A phenylalanine on a helix of the target, a YopX protein domain-containing protein, sits among aspartates and nonpolar side chains at the site addressed by a 66-residue minibinder. Every structure and outcome here reflects how a prediction model sees the interface, and none comes from an experiment.

Target sequence: MYGWIITRDVLFEKGDHSEAETEKIGTMGGHNTTFSKEEILKGVAFQMYDDDMNLYYEGKIVGDYDGFEPLDDFGMPNAGCTSIWYNGKQL

Starting binder: QTYTHLQVWLIYREYKRLKRLGENGPDAARLAELKEIVQTPEFLEGMAALQRAMEEVGIPFRFRLN

Predicted complex (target, then binder):
């Protein structure tokens, strides 16, 4: 049981609007989650990057997680992210 | 290290998923291949490295191959 939320969309901020058709801030994911949005927003911060260390997304995660869930659930399939970072360290 | 952290994770996740489906599932040949991969010294070293990285960021996750 885990929940995550996207809190920053760097692709959209940089004006990549033709490729990023809509801003992704507020996108939520999880598994068997009962966490509210407010609870998830108080969670642990993560950042997701591509292969060239370009930051694409920031977010928050709560619950019983292995750390790859935002990357598996959203970053890789949605934008091709290849890494996720916590507390300034790549997982 | 032969495997990146992401490669270790993707292999582990697929292995656990296929193992839950059983040896008579639709991907039995892939499961057999993954069983060999997860027993190699190279994979076990990569898994240990990823475990250490998880510990450094405070994630209590534990790998379970059985």

Below, residues numbered 65 or higher are the target's, and the rest are the binder's. Each candidate is compared with the parent sequence, the best design so far.

What follows from glycine in place of His5, a helix 1 residue resting against the target's Leu91?

Result: The mutation is predicted to be very damaging. The binder has no reliable placement, suggesting that the starting interface depends on this histidine.

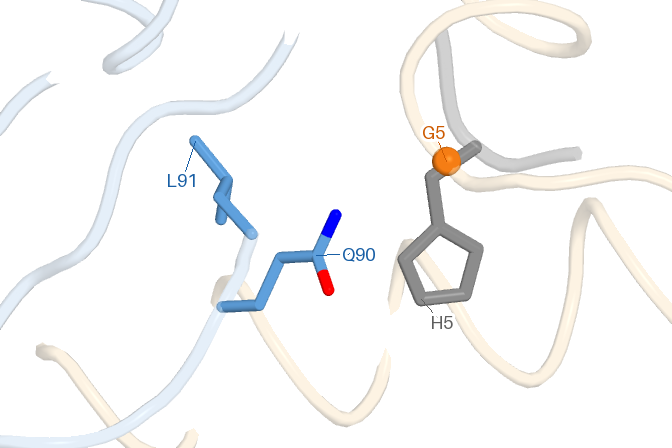
Glycine in place of His5 near Gln90 and Leu91, with the old side chain gray, the new orange and target residues blue. In every panel, a dashed line is a polar contact in that particular model; only those that persist from model to model count as bonds in the text.

What about phenylalanine in place of His5, beside Leu91, with aspartate in place of Ala53, which grazes Gln90 and Leu91 from helix 3?

Result: This candidate is predicted to bind far more weakly. No convincing complex emerges, and the two effects cannot be separated.

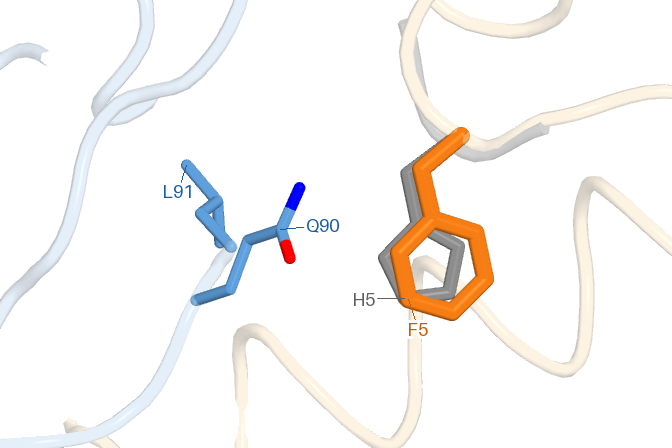
Phenylalanine in place of His5, overlaid on the parent's pose near Gln90 and Leu91.

How does leucine in place of His5 fare against Leu91?

Result: It is predicted to impair binding severely. Placement is again uncertain, so a nonpolar side chain apparently cannot simply stand in for histidine's polar ring.

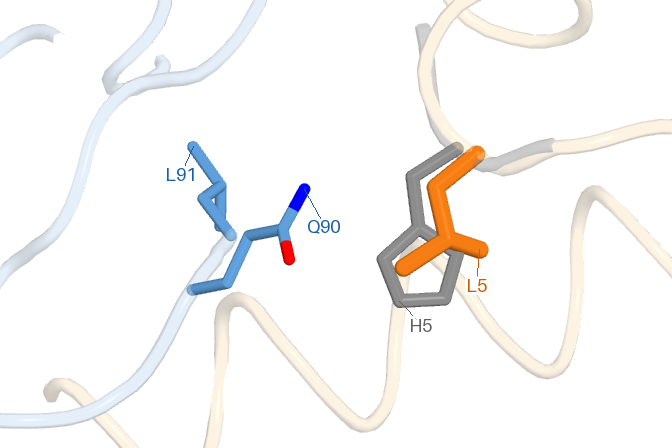
Leucine in place of His5, overlaid on the parent's pose near Gln90 and Leu91.

Leu6 in helix 1 lies against the target's Phe68, Met76 and Thr82. What does tyrosine in place of Leu6 do?

Result: It is predicted to improve binding and is carried forward. Tyrosine keeps those contacts, reaches Leu71 and hydrogen bonds to Asp72. Its ring probably fills the nonpolar patch while its hydroxyl suits the acidic edge.

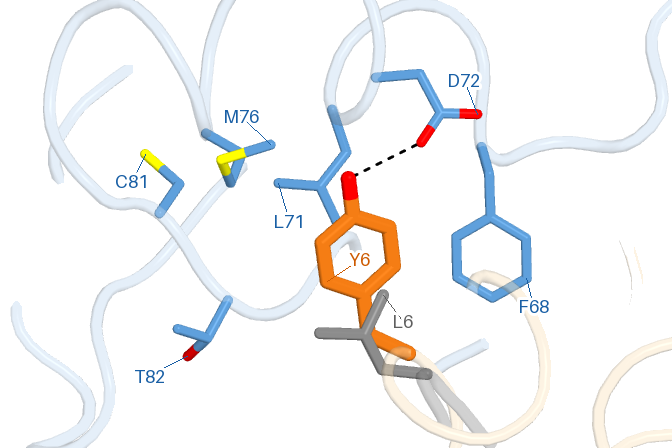
Tyrosine in place of Leu6 among Phe68, Leu71, Asp72, Met76 and Thr82.

Trp9 in helix 1 contacts Asp66 and Phe68 and hydrogen bonds to Asp72. What happens with glycine in place of Trp9?

Result: Much weaker binding is predicted. Glycine makes no lasting contact, Tyr6 loses Thr82, and Met54 trades Phe68 for Asp66. The large indole likely both grips the target and positions its neighbours.

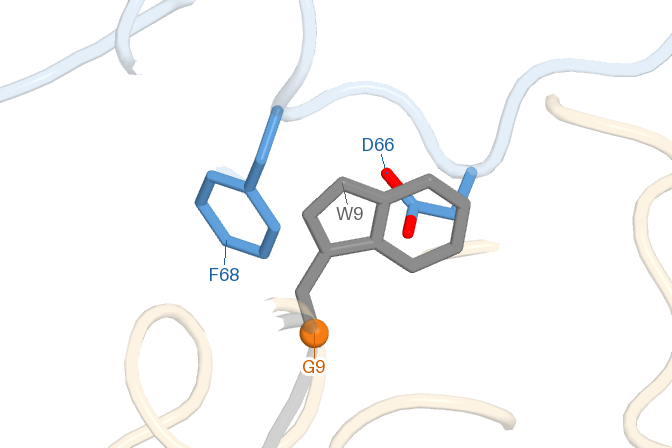
Glycine in place of Trp9 near Asp66 and Phe68, with the old binder overlaid on the new pose.

What comes of glutamine in place of Tyr6, which spans the Phe68 patch and Asp72, plus arginine in place of Met54, which meets Phe68 and Leu91 from helix 3?

Result: The pair is predicted to be highly damaging. The binder shifts, Gln6 keeps only Phe68, Arg54 hydrogen bonds to the Asp66 backbone, and Trp9 loses its bond to Asp72. Both polar replacements may cover the nonpolar surface poorly.

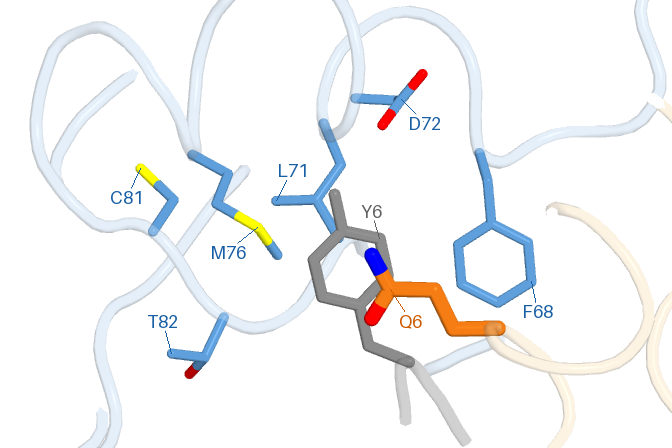
Glutamine in place of Tyr6 near Phe68, Leu71, Asp72 and Met76.

On that same patch, how does valine in place of Tyr6 perform?

Result: It is predicted to bind much more weakly. Valine only brushes Phe68, and the bond between Trp9 and Asp72 disappears. Nonpolar character without reach seems insufficient.

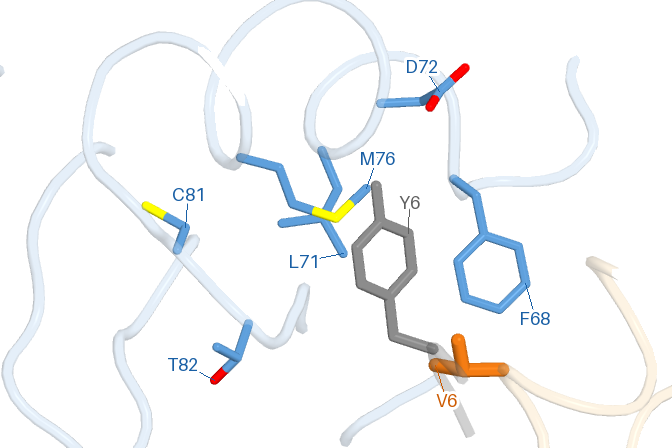
Valine in place of Tyr6 near Phe68, Leu71, Asp72 and Met76.

Arg13 in helix 1 forms a salt bridge with Asp72, and Phe61 in a loop leans on Asp66. What about lysine in place of Arg13 and tyrosine in place of Phe61?

Result: Together they are predicted to be advantageous, and both enter the parent sequence. Lys13 keeps the salt bridge and Tyr61 still meets Asp66, so the contacts do not explain the gain.

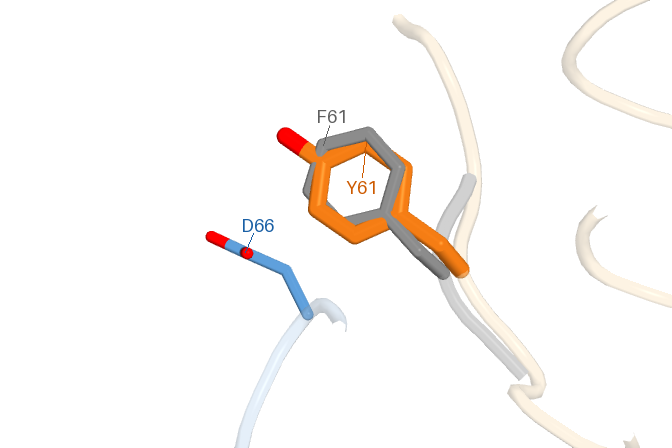
Tyrosine in place of Phe61 beside Asp66.

In this parent sequence, His5 touches Leu91 and hydrogen bonds to its backbone. What does glycine in place of His5 do here?

Result: The candidate is predicted to bind more tightly, and glycine is kept. It scarcely reaches Phe68 and Leu91, while Met54 and Ile59 lose Leu91, so no new contact accounts for the gain. This mutation was predicted to be very damaging earlier; perhaps the intervening mutations make histidine dispensable.

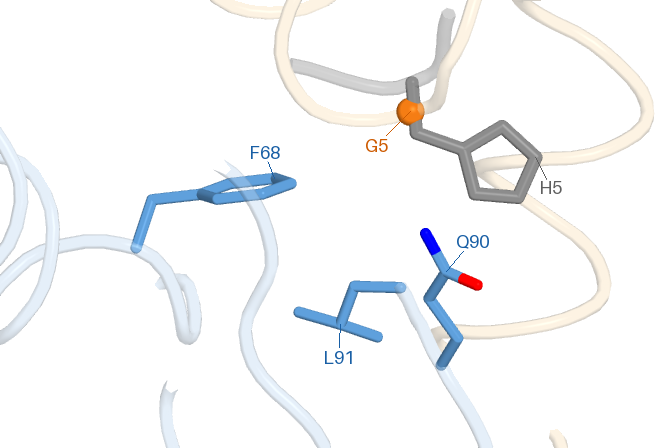
Glycine in place of His5 near Phe68, Gln90 and Leu91.

What is the effect of arginine in place of Tyr6, on the Phe68 patch, with valine in place of Ile59, a loop residue against Tyr65 and Asp66?

Result: They are predicted to impair binding greatly. Arg6 retains Phe68 and Leu71 and forms a salt bridge with Asp72, but gives up Met76 and Thr82. Val59 adds Gly67, while Met54 loses Phe68. The charge pairing apparently cannot offset the other changes.

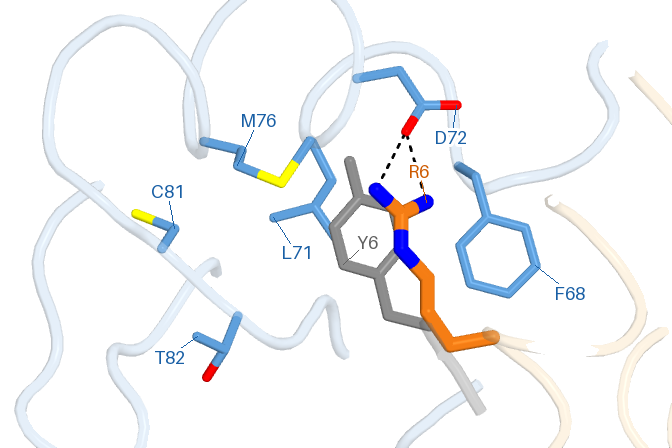
Arginine in place of Tyr6 near Phe68, Leu71, Asp72, Met76 and Thr82.

Tyr6 and Met54 both press against Phe68. How do methionine in place of Tyr6 and valine in place of Met54 fare?

Result: Predicted binding falls sharply. Met6 touches only Phe68, Val54 meets Leu91 instead, and Trp9 and Lys13 switch their polar bonds from Asp72 to Asp66. The smaller side chains may let the interface slip.

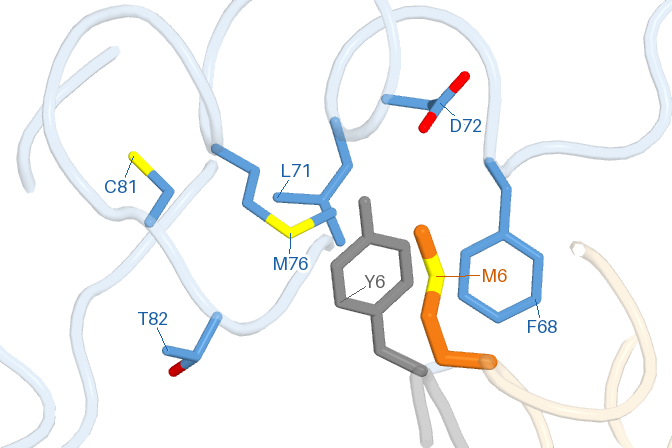
Methionine in place of Tyr6 near Phe68, Leu71, Asp72 and Met76.

What happens with glutamate in place of Gly5, which skims Phe68 and Leu91?

Result: It is predicted to be strongly damaging, although Glu5, Met54 and Ile59 all gain contact with Leu91. A negative charge may be unwelcome near this acidic site and the end of the target chain.

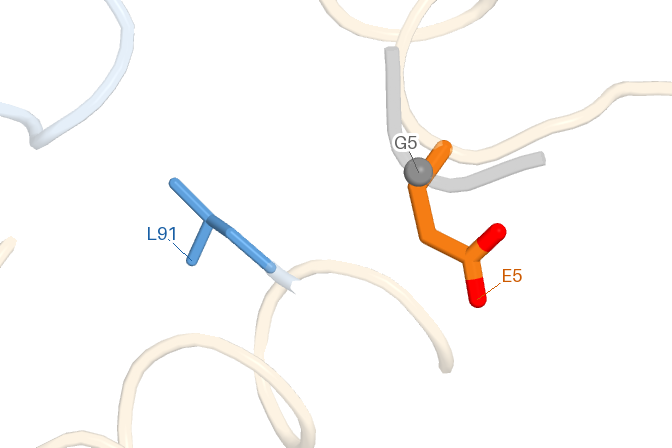
Glutamate in place of Gly5 beside Leu91.

What about alanine in place of Gly5, near Phe68 and Leu91, with valine in place of Ile59, against Tyr65 and Asp66?

Result: This candidate is predicted to bind far more weakly. Both positions keep their contacts, leaving the loss unexplained, and either mutation could be responsible.

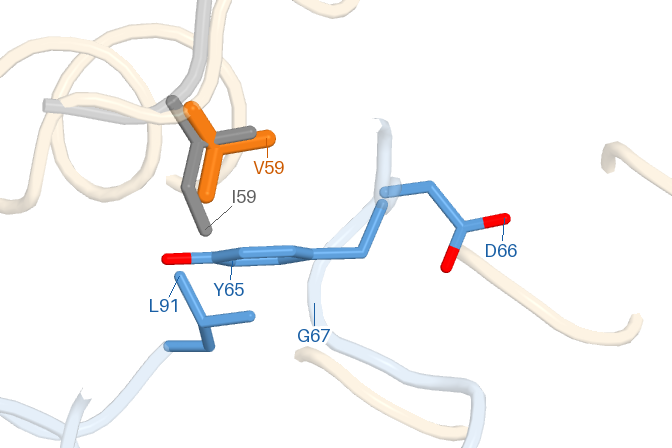
Valine in place of Ile59 near Tyr65, Asp66, Gly67 and Leu91.

Tyr6 hydrogen bonds to Asp72, which Leu10 in helix 1 lightly touches. What follows from phenylalanine in place of Tyr6 and tyrosine in place of Leu10?

Result: The combination is predicted to impair binding severely. Phe6 keeps Phe68, Leu71 and Met76 but loses Thr82 and the hydrogen bond. Tyr10 finds no stable partner, and Lys13 loses its salt bridge. The missing hydroxyl plausibly matters, though Tyr10 may contribute.

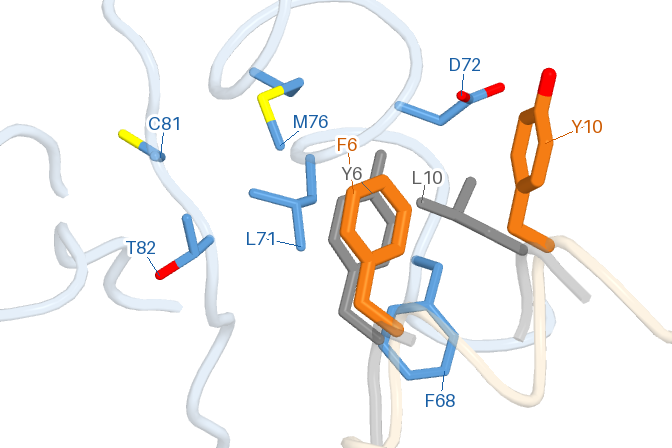
Phenylalanine in place of Tyr6 and tyrosine in place of Leu10 near Phe68, Asp72 and Met76.

How does the binder respond to methionine in place of Gly5, near Phe68 and Leu91, and tryptophan in place of Val57, which meets Tyr86 and Lys89 from helix 3?

Result: The mutations are predicted to be very damaging. The binder cannot be placed with confidence, possibly because added bulk crowds one or both positions.

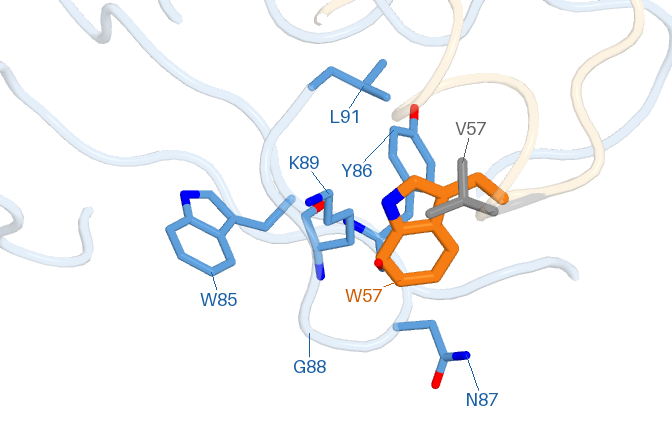
Tryptophan in place of Val57, overlaid on the parent's pose near Tyr86, Lys89 and Leu91.

Glu56 in helix 3 lies against Lys89 in a salt bridge. What does glutamine in place of Glu56 do?

Result: It is predicted to be tolerated, with binding about unchanged, and the parent sequence keeps glutamate. Gln56 still touches Lys89 and hydrogen bonds to it, suggesting that the charge is optional.

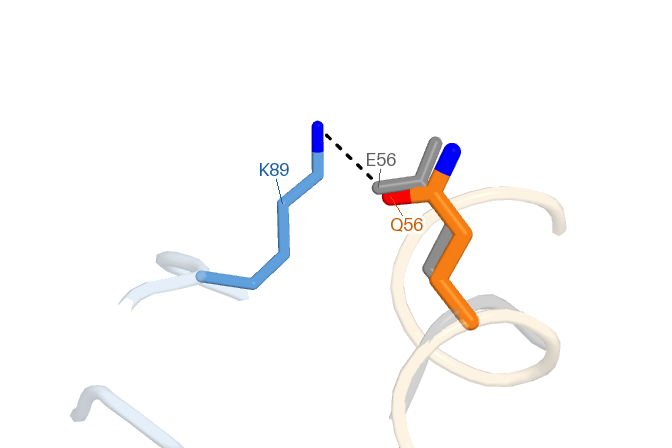
Glutamine in place of Glu56 beside Lys89.

What comes of glutamate in place of Met54, against Phe68, and threonine in place of Ile59, against Tyr65 and Asp66?

Result: The candidate is predicted to bind much more weakly. Thr59 keeps its partners, but Glu54 leaves Phe68 for Leu91, Tyr6 loses Thr82, and Trp9 moves its hydrogen bond from Asp72 to Asp66. A carboxylate probably suits Phe68 poorly, although threonine may share the blame.

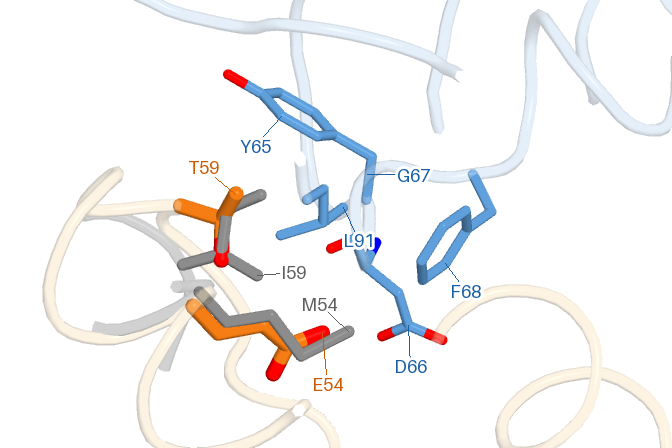
Glutamate in place of Met54 and threonine in place of Ile59 near Tyr65, Asp66, Phe68 and Leu91.

The best design overall has glycine in place of His5, tyrosine in place of Leu6, lysine in place of Arg13 and tyrosine in place of Phe61. It is predicted to bind far more tightly than the starting binder, with a confidently modelled interface.

Final binder: QTYTGYQVWLIYKEYKRLKRLGENGPDAARLAELKEIVQTPEFLEGMAALQRAMEEVGIPYRFRLN

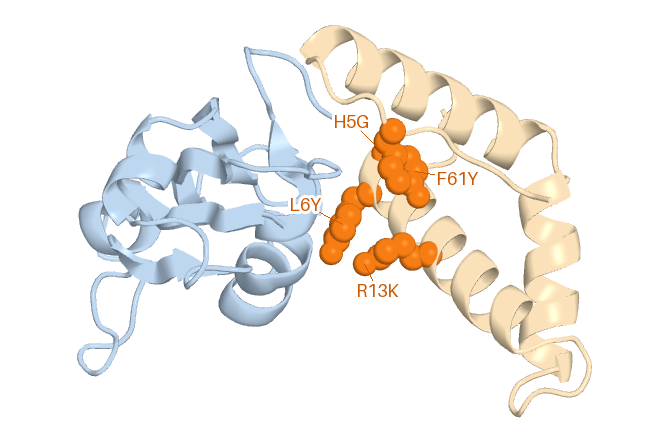
The final complex, with the target pale blue, the binder pale orange and side chains that differ from the start as orange spheres.

The predictions favor a binder that surrounds the target's Phe68 with large, mostly nonpolar side chains while offering polar partners to Asp72. Tyr6 and Trp9 do both, and Lys13 adds a salt bridge. From helix 3, nonpolar Leu50 and Met54 also cover Phe68, compact Ala53 and Val57 meet the target's terminal loop, and either glutamate or glutamine at position 56 suits Lys89. In the binder's loop, Ile59 and the ring of Tyr61 rest on Asp66.

Position 5 depends on its surroundings, with histidine favored at the start and glycine once Tyr6, Lys13 and Tyr61 are present. The predictions argue against shrinking Tyr6, removing the Trp9 ring or putting glutamate at position 5. Charge at position 53 or 54, bulk at 57 and a smaller residue at 59 also look unfavorable, though that evidence comes only from paired mutations.